# Nanobody substitutions against a CoA-binding protein

Target, a CoA-binding protein: MSGFRNPDEQAIAEQLNRTRRIAVVGLSPKEGRPSHGVGAALKRLGFELTAVRPGSHEVMGVPAVPSLRDLNGPVDMAVVFRRPEHVAEVVDDAIAAGVPALWLQDGVIDRDAARRAVDAGLFVVMDRCIYRDGVPLMQADAN

Starting nanobody (VHH), numbered sequentially along the chain: EVQLVESGGGVVQPGGSLRLSCVASRIVLSNHNMAWYRQTPGNQRDWLATIKTAGDTSYADSVKGRFTVSRDNAKNTVYLQMNSLRPEDTALYYCRDFQLGYWGQGTLVTVSS

Here is the predicted structure of the unmutated complex.
Amino acid sequence: MSGFRNPDEQAIAEQLNRTRRIAVVGLSPKEGRPSHGVGAALKRLGFELTAVRPGSHEVMGVPAVPSLRDLNGPVDMAVVFRRPEHVAEVVDDAIAAGVPALWLQDGVIDRDAARRAVDAGLFVVMDRCIYRDGVPLMQADAN
Amino acid sequence: EVQLVESGGGVVQPGGSLRLSCVASRIVLSNHNMAWYRQTPGNQRDWLATIKTAGDTSYADSVKGRFTVSRDNAKNTVYLQMNSLRPEDTALYYCRDFQLGYWGQGTLVTVSS
Repeated sequence: MSGFRNPDEQAIAEQLNRTRRIAVVGLSPKEGRPSHGVGAALKRLGFELTAVRPGSHEVMGVPAVPSLRDLNGPVDMAVVFRRPEHVAEVVDDAIAAGVPALWLQDGVIDRDAARRAVDAGLFVVMDRCIYRDGVPLMQADAN
Repeated sequence: EVQLVESGGGVVQPGGSLRLSCVASRIVLSNHNMAWYRQTPGNQRDWLATIKTAGDTSYADSVKGRFTVSRDNAKNTVYLQMNSLRPEDTALYYCRDFQLGYWGQGTLVTVSS
């Protein structure tokens, strides 16, 4: 059985350098939650965010939709803060919506679901922090 | 400007076959993961098949064994061969470039007796 492996640093840098619009799945308005801090950092860096969170129209000043299937326009990447038992559902939604890239944050792990997303054509990073592990790679791209 | 143009749609009887084409300007399709989707009125798009840069393919369960995605690098074209068509396959069919996130405009397939 072939397993999932993360892309190398060059591939991640290339993907992030063409990313502008990010859907944040599980964005939280509560300070102290990882999605809040990372979401705030992504906003400061100039990314255009959409929140994916049922039951809200807005989170942290960012428009919200109930699922990736409900996105009103294109996004370049979905960044996911959900417990592992919910990853398969998010992957199904991302595939259906045609989201080109999926970033599963620290501890967000489902190897079979990640492999399904890769097989369907998505660029996938798993069990990494986009702010800690991804953003610094963009700066190295200056050459 | 990148454009994806689907063609090959039409009216066909149940059990029939069609081959759809997706041609691109300004990108080399063999360097991109490419997929086919379809959409019926009032519903969201459904993923059908993907061909990756290395040539490996994957399919939704609903079309496995009936549909085949392929690529002709010399013509910069991706194909969807659709066999054993059923009325429920009636839909607008789209080509998708996953690396740059582009959609095509769609080509209509109608399967009716």

All structures and binding changes described here come from computational prediction, not from laboratory measurement.

## 1. Methionine in place of Phe98

With methionine in place of Phe98 in CDR3, the variant is about as good a predicted binder as the starting design. The phenylalanine lies against the target's Gly98, Ala120, Gly121 and Leu122, and methionine retains only Gly121 and Leu122. A long, flexible hydrophobic side chain appears to be an adequate stand-in for the ring. The starting design is kept.

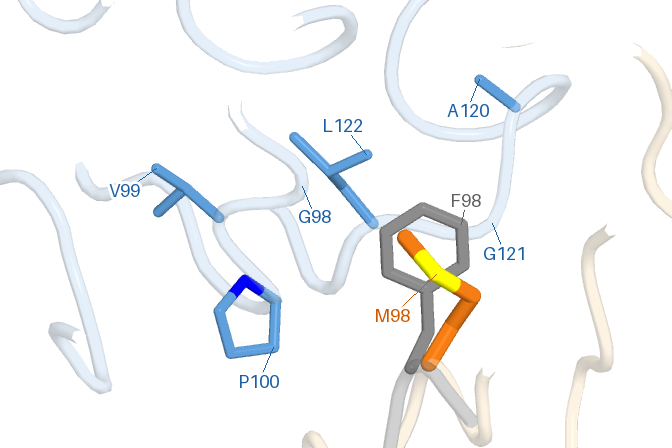
Methionine (orange) in place of Phe98 (gray), with target residues including Gly98, Ala120, Gly121 and Leu122 in blue. Each close-up shows one of several predicted models, with close polar atoms joined by dashes; the text counts only contacts that most of the models share.

## 2. Tyrosine in place of Asp56

Tyrosine in place of Asp56 in CDR2 gives a far poorer predicted binder. The aspartate has no consistent contact with the target, yet the variant cannot be placed on the target with confidence. The contacts do not explain this loss, and the substitution is dropped.

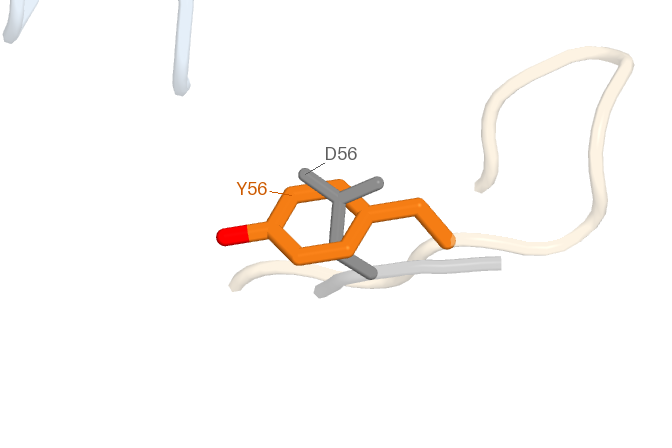
Tyrosine in place of Asp56, with no target residue near enough to be shown.

## 3. Glutamate in place of Lys52 and valine in place of Phe98

This variant combines glutamate in place of Lys52 in CDR2 with valine in place of Phe98, and it is a much poorer predicted binder. No reliable binding arrangement emerges. In the starting design, Lys52 hydrogen-bonds to the backbone of the target's Val118. Glutamate may be unwelcome near the acidic Asp119 of the target, and valine may be too short to cover the surface under Phe98. This variant cannot separate the two effects, and neither substitution is kept.

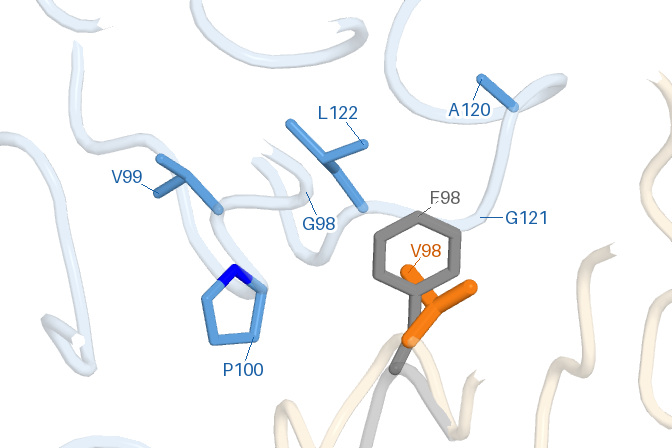
Valine in place of Phe98, overlaid on the earlier design's pose, near target Gly98, Ala120, Gly121 and Leu122.

## 4. Lysine in place of Leu100

Placing lysine in place of Leu100 in CDR3 makes the nanobody a far poorer predicted binder. The leucine has no persistent target contact, and the variant's position on the target is uncertain. The new positive charge lies in the vicinity of the target's Arg18, but no contact establishes a cause. The starting design stands.

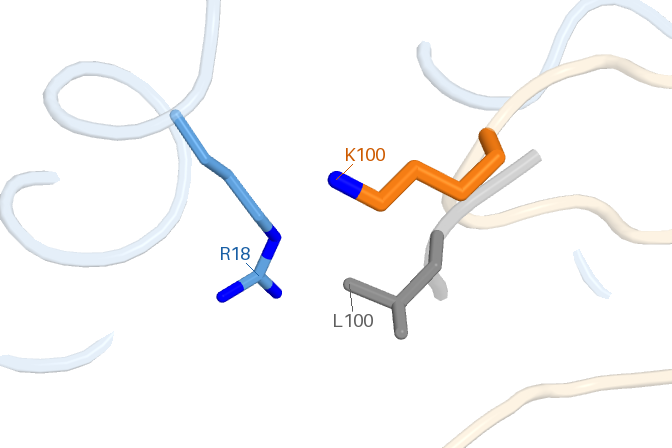
Lysine in place of Leu100, shown with target Arg18.

## 5. Methionine in place of Gln99

The variant with methionine in place of Gln99, also in CDR3, is a much poorer predicted binder. Glutamine only grazes the target's Arg18, and with methionine no dependable complex is modelled. A polar side chain may suit this spot better, although such a faint contact hardly accounts for so large a change. Gln99 stays.

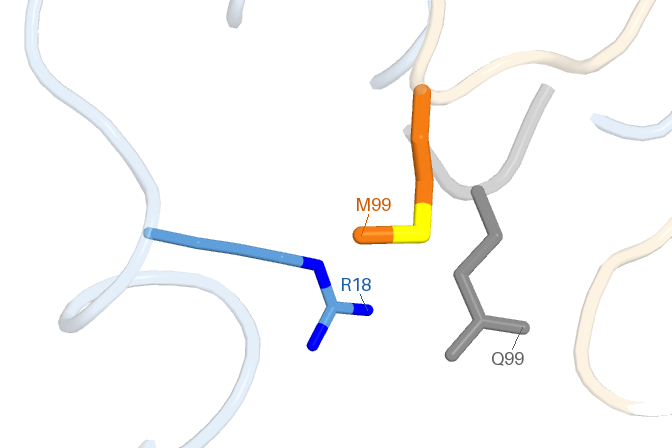
Methionine in place of Gln99, shown with target Arg18.

## 6. Leucine in place of Lys52 and lysine in place of Leu100

Leucine in place of Lys52, together with lysine in place of Leu100, yields a better predicted binder than the starting design. Position 52 gives up its hydrogen bond to the backbone of the target's Val118, and the leucine rests only lightly against Val118, Asp119 and Gly121. Lys100, like the leucine it replaces, makes no lasting contact.

This variant differs from variant 4 only by Leu52, so that substitution is what turns the result around when Lys100 is present. An uncharged, hydrophobic side chain may fit the end of this target helix better than a charged one, though Leu52 is not tested alone. Both substitutions are carried forward in what is now the best design so far.

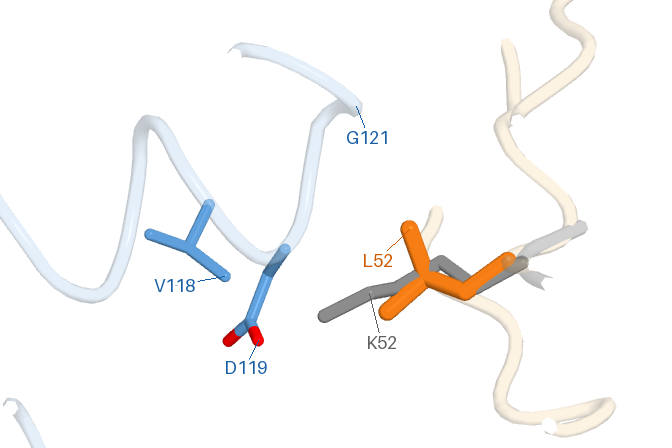
Leucine in place of Lys52, beside target Val118, Asp119 and Gly121.

## 7. Proline in place of Gly101

With proline in place of Gly101 in CDR3, the variant is a better predicted binder than the best design so far. Glycine has no regular contact with the target, whereas the proline ring sits against the target's Pro74. Proline also restricts the backbone, so the gain may reflect a stiffer loop as well as added nonpolar contact. Pro101 is carried forward.

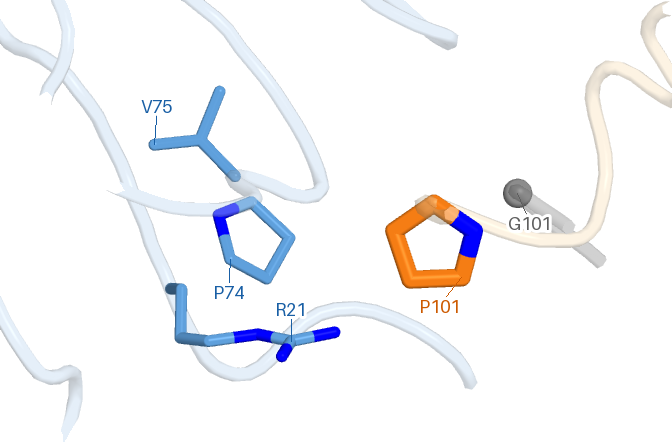
Proline in place of Gly101, with target Arg21, Pro74 and Val75.

## 8. Serine in place of Tyr102

Serine in place of Tyr102, at the end of CDR3, produces a poorer predicted binder. The tyrosine leans on the target's Pro74, and serine does not maintain that contact. Nearby, the binder's Pro101 also loses Pro74, while its Phe98 trades the target's Ala120 for Pro100. Aromatic rings pair well with proline, and this one may help position the loop. Tyr102 is retained.

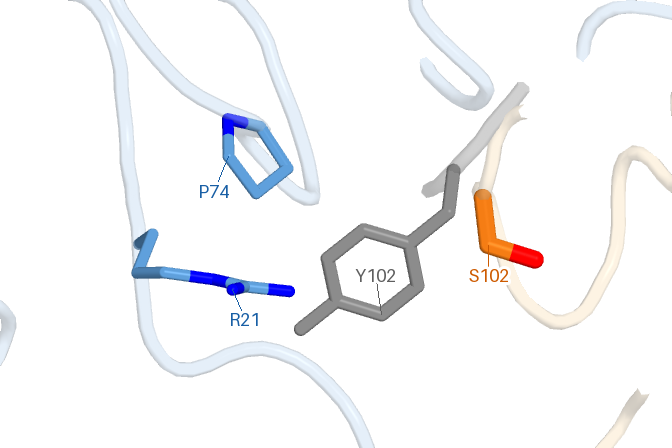
Serine in place of Tyr102, with target Arg21 and Pro74.

## 9. Glycine in place of Thr50

A far poorer predicted binder results from glycine in place of Thr50 in CDR2. Threonine hydrogen-bonds to the backbone of the target's Ala120 and also nestles against that residue. Glycine has no side chain to supply a hydroxyl or a nonpolar surface, which probably explains why the variant finds no well-defined position on the target. The best design so far is unchanged.

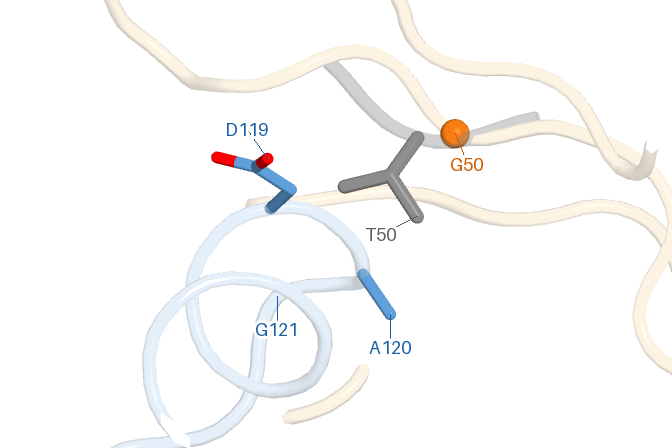
Glycine in place of Thr50, next to target Asp119, Ala120 and Gly121.

## 10. Tyrosine in place of Arg96

Tyrosine in place of Arg96 in CDR3 makes a better predicted binder. Both residues hydrogen-bond to the backbone of the target's Gly98 and lie against it. The contact changes occur elsewhere: the binder's Phe98 moves from the target's Gly98 to Pro100, and the binder's Pro101 loses Pro74.

Tyrosine may offer the same hydrogen bond from a more rigid, neutral side chain, with a flat face suited to an exposed glycine. The improvement despite the lost Pro74 contact also suggests that Pro101 does not depend on that partner. This variant becomes the best design so far.

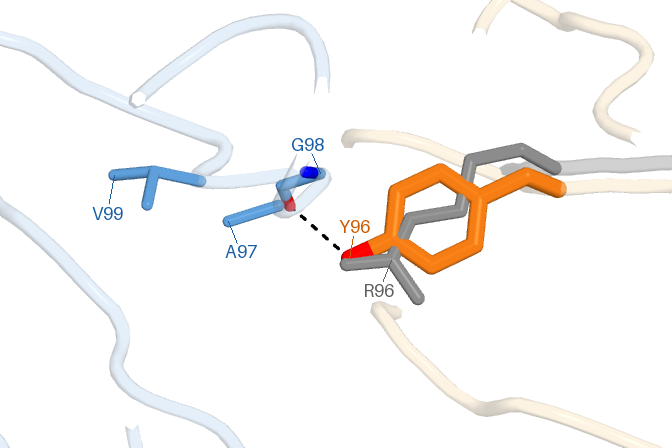
Tyrosine in place of Arg96, beside target Ala97, Gly98 and Val99.

## 11. Valine in place of Phe98

Tested alone on the best design so far, valine in place of Phe98 gives a much poorer predicted binder. Phenylalanine now spans the target's Pro100, Ala120, Gly121 and Leu122, whereas valine reaches only Gly121. Since methionine is tolerated in variant 1, the site seems to need length as well as hydrophobicity. The valine is not kept.

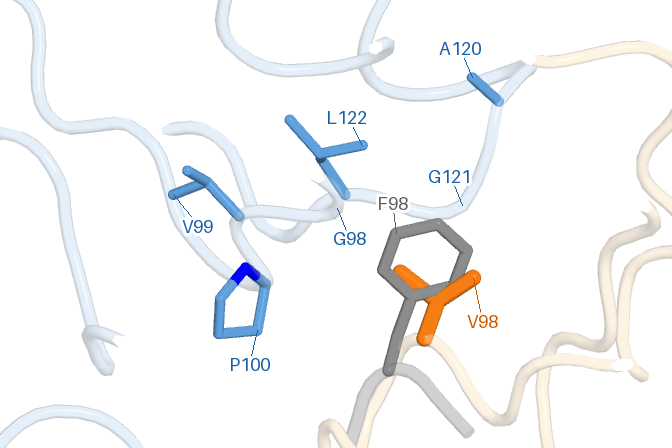
Valine in place of Phe98, with target Pro100, Ala120, Gly121 and Leu122.

## 12. Asparagine in place of Phe98

The nanobody with asparagine in place of Phe98 is a far poorer predicted binder. Its placement on the target becomes unreliable. The short, polar amide is probably a weak match for the nonpolar patch that phenylalanine covers around the target's Pro100 and Leu122. Phe98 stays.

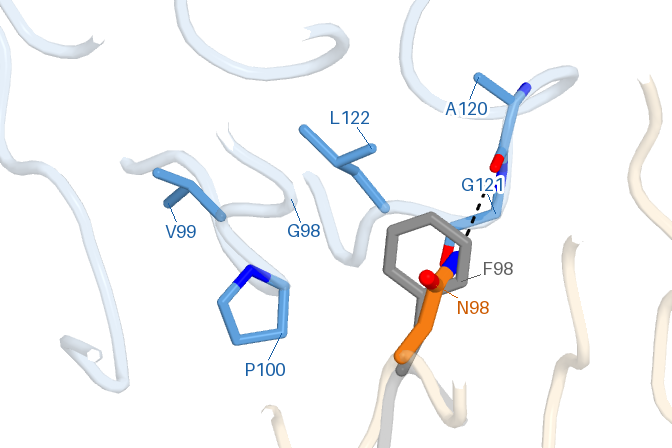
Asparagine in place of Phe98, with target Pro100, Ala120, Gly121 and Leu122.

## 13. Lysine in place of Phe98

Lysine in place of Phe98 also leaves a much poorer predicted binder, without a trustworthy model of the complex. Lysine is comparable to methionine in reach, but none of the target residues under the phenylalanine offers an acidic side chain to balance its charge. Length alone thus appears insufficient, and the substitution is discarded.

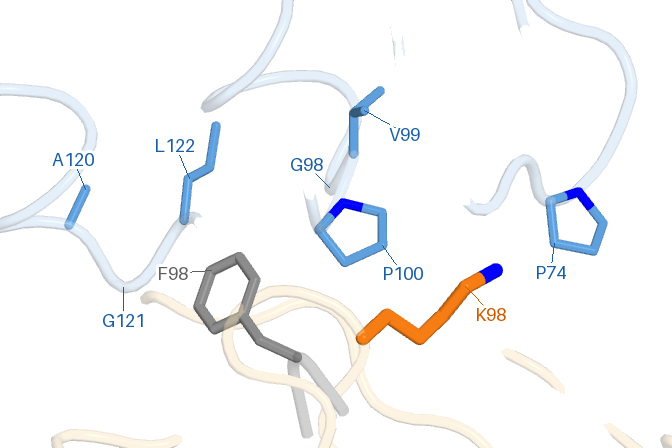
Lysine in place of Phe98, with target Pro74, Pro100, Ala120, Gly121 and Leu122.

## 14. Lysine in place of Thr50 and alanine in place of Pro101

Combining lysine in place of Thr50 with alanine in place of Pro101 gives a far poorer predicted binder. No convincing bound arrangement is found. In the best design so far, Thr50 is hydrogen-bonded to the backbone of the target's Ala120, and Pro101 now rests on the target's Pro100. Lysine may be too long for the threonine's site, and alanine may loosen CDR3. Either or both could be responsible, and neither is kept.

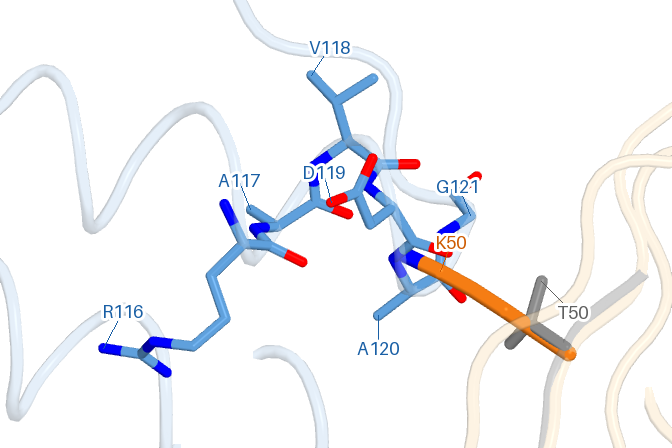
Lysine in place of Thr50, overlaid on the earlier design's pose, near target Val118, Asp119, Ala120 and Gly121.

## 15. Glutamate in place of Tyr96

With glutamate in place of Tyr96, the variant is a much poorer predicted binder, and its binding geometry is left in doubt. Tyrosine and arginine can both donate a hydrogen bond to a backbone carbonyl, the likely partner on the target's Gly98. A charged glutamate cannot, and it would probably be repelled by that oxygen. Tyr96 is retained.

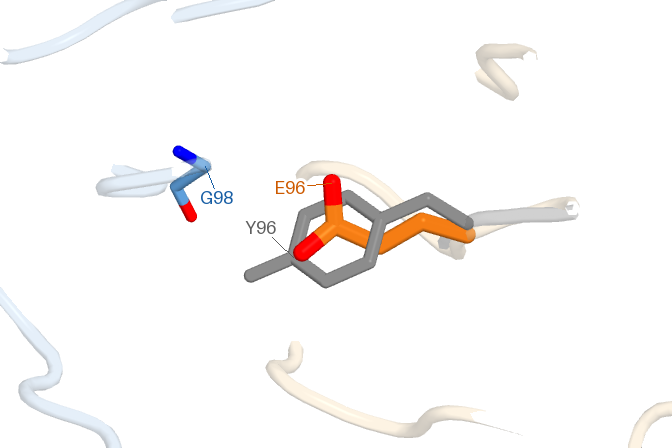
Glutamate in place of Tyr96, overlaid on the earlier design's pose, beside target Gly98.

## The best design

Variant 10 is the best design overall and a far better predicted binder than the starting nanobody, with a confidently modelled interface. It carries Leu52, Tyr96, Lys100 and Pro101.

Final sequence: EVQLVESGGGVVQPGGSLRLSCVASRIVLSNHNMAWYRQTPGNQRDWLATILTAGDTSYADSVKGRFTVSRDNAKNTVYLQMNSLRPEDTALYYCYDFQKPYWGQGTLVTVSS

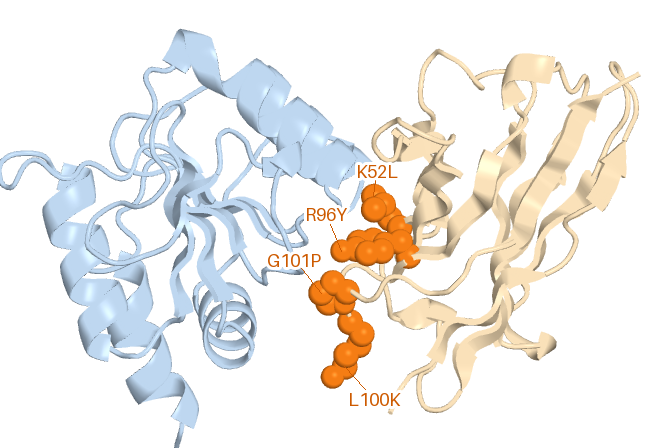
The final complex, with the target in pale blue, the binder in pale orange and the side chains that differ from the start as orange spheres.

## What the target wants from a binder

The modelled site centers on two helix ends and the loops that follow them, Ile95 to Pro100 and Val118 to Leu122. Its hydrogen bonds go to the target's backbone. The binder's Asn33 bonds to Gly121, Tyr37 to Ile95, Thr50 to Ala120, Ser58 to Asp119, Tyr96 to Gly98 and, outside these stretches, Gln44 to Arg69. The binder's Trp47 adds nonpolar contact with Ile95 and Ala120. Of these binder positions, only 50 and 96 are varied here.

The predictions favor a compact hydrogen-bonding threonine at binder position 50 and a large hydrogen-bond donor at 96, with tyrosine ahead of arginine. At 98 they favor a large hydrophobic side chain: phenylalanine, or methionine in the starting background. They also favor proline at 101, tyrosine over serine at 102 and, alongside Lys100, leucine at 52.

They disfavor glycine at 50, glutamate at 96, and short, polar or charged side chains at 98. Positions with little or no target contact also call for caution, since Tyr56, Met99 and Lys100 each sharply lower predicted binding when introduced alone into the starting design.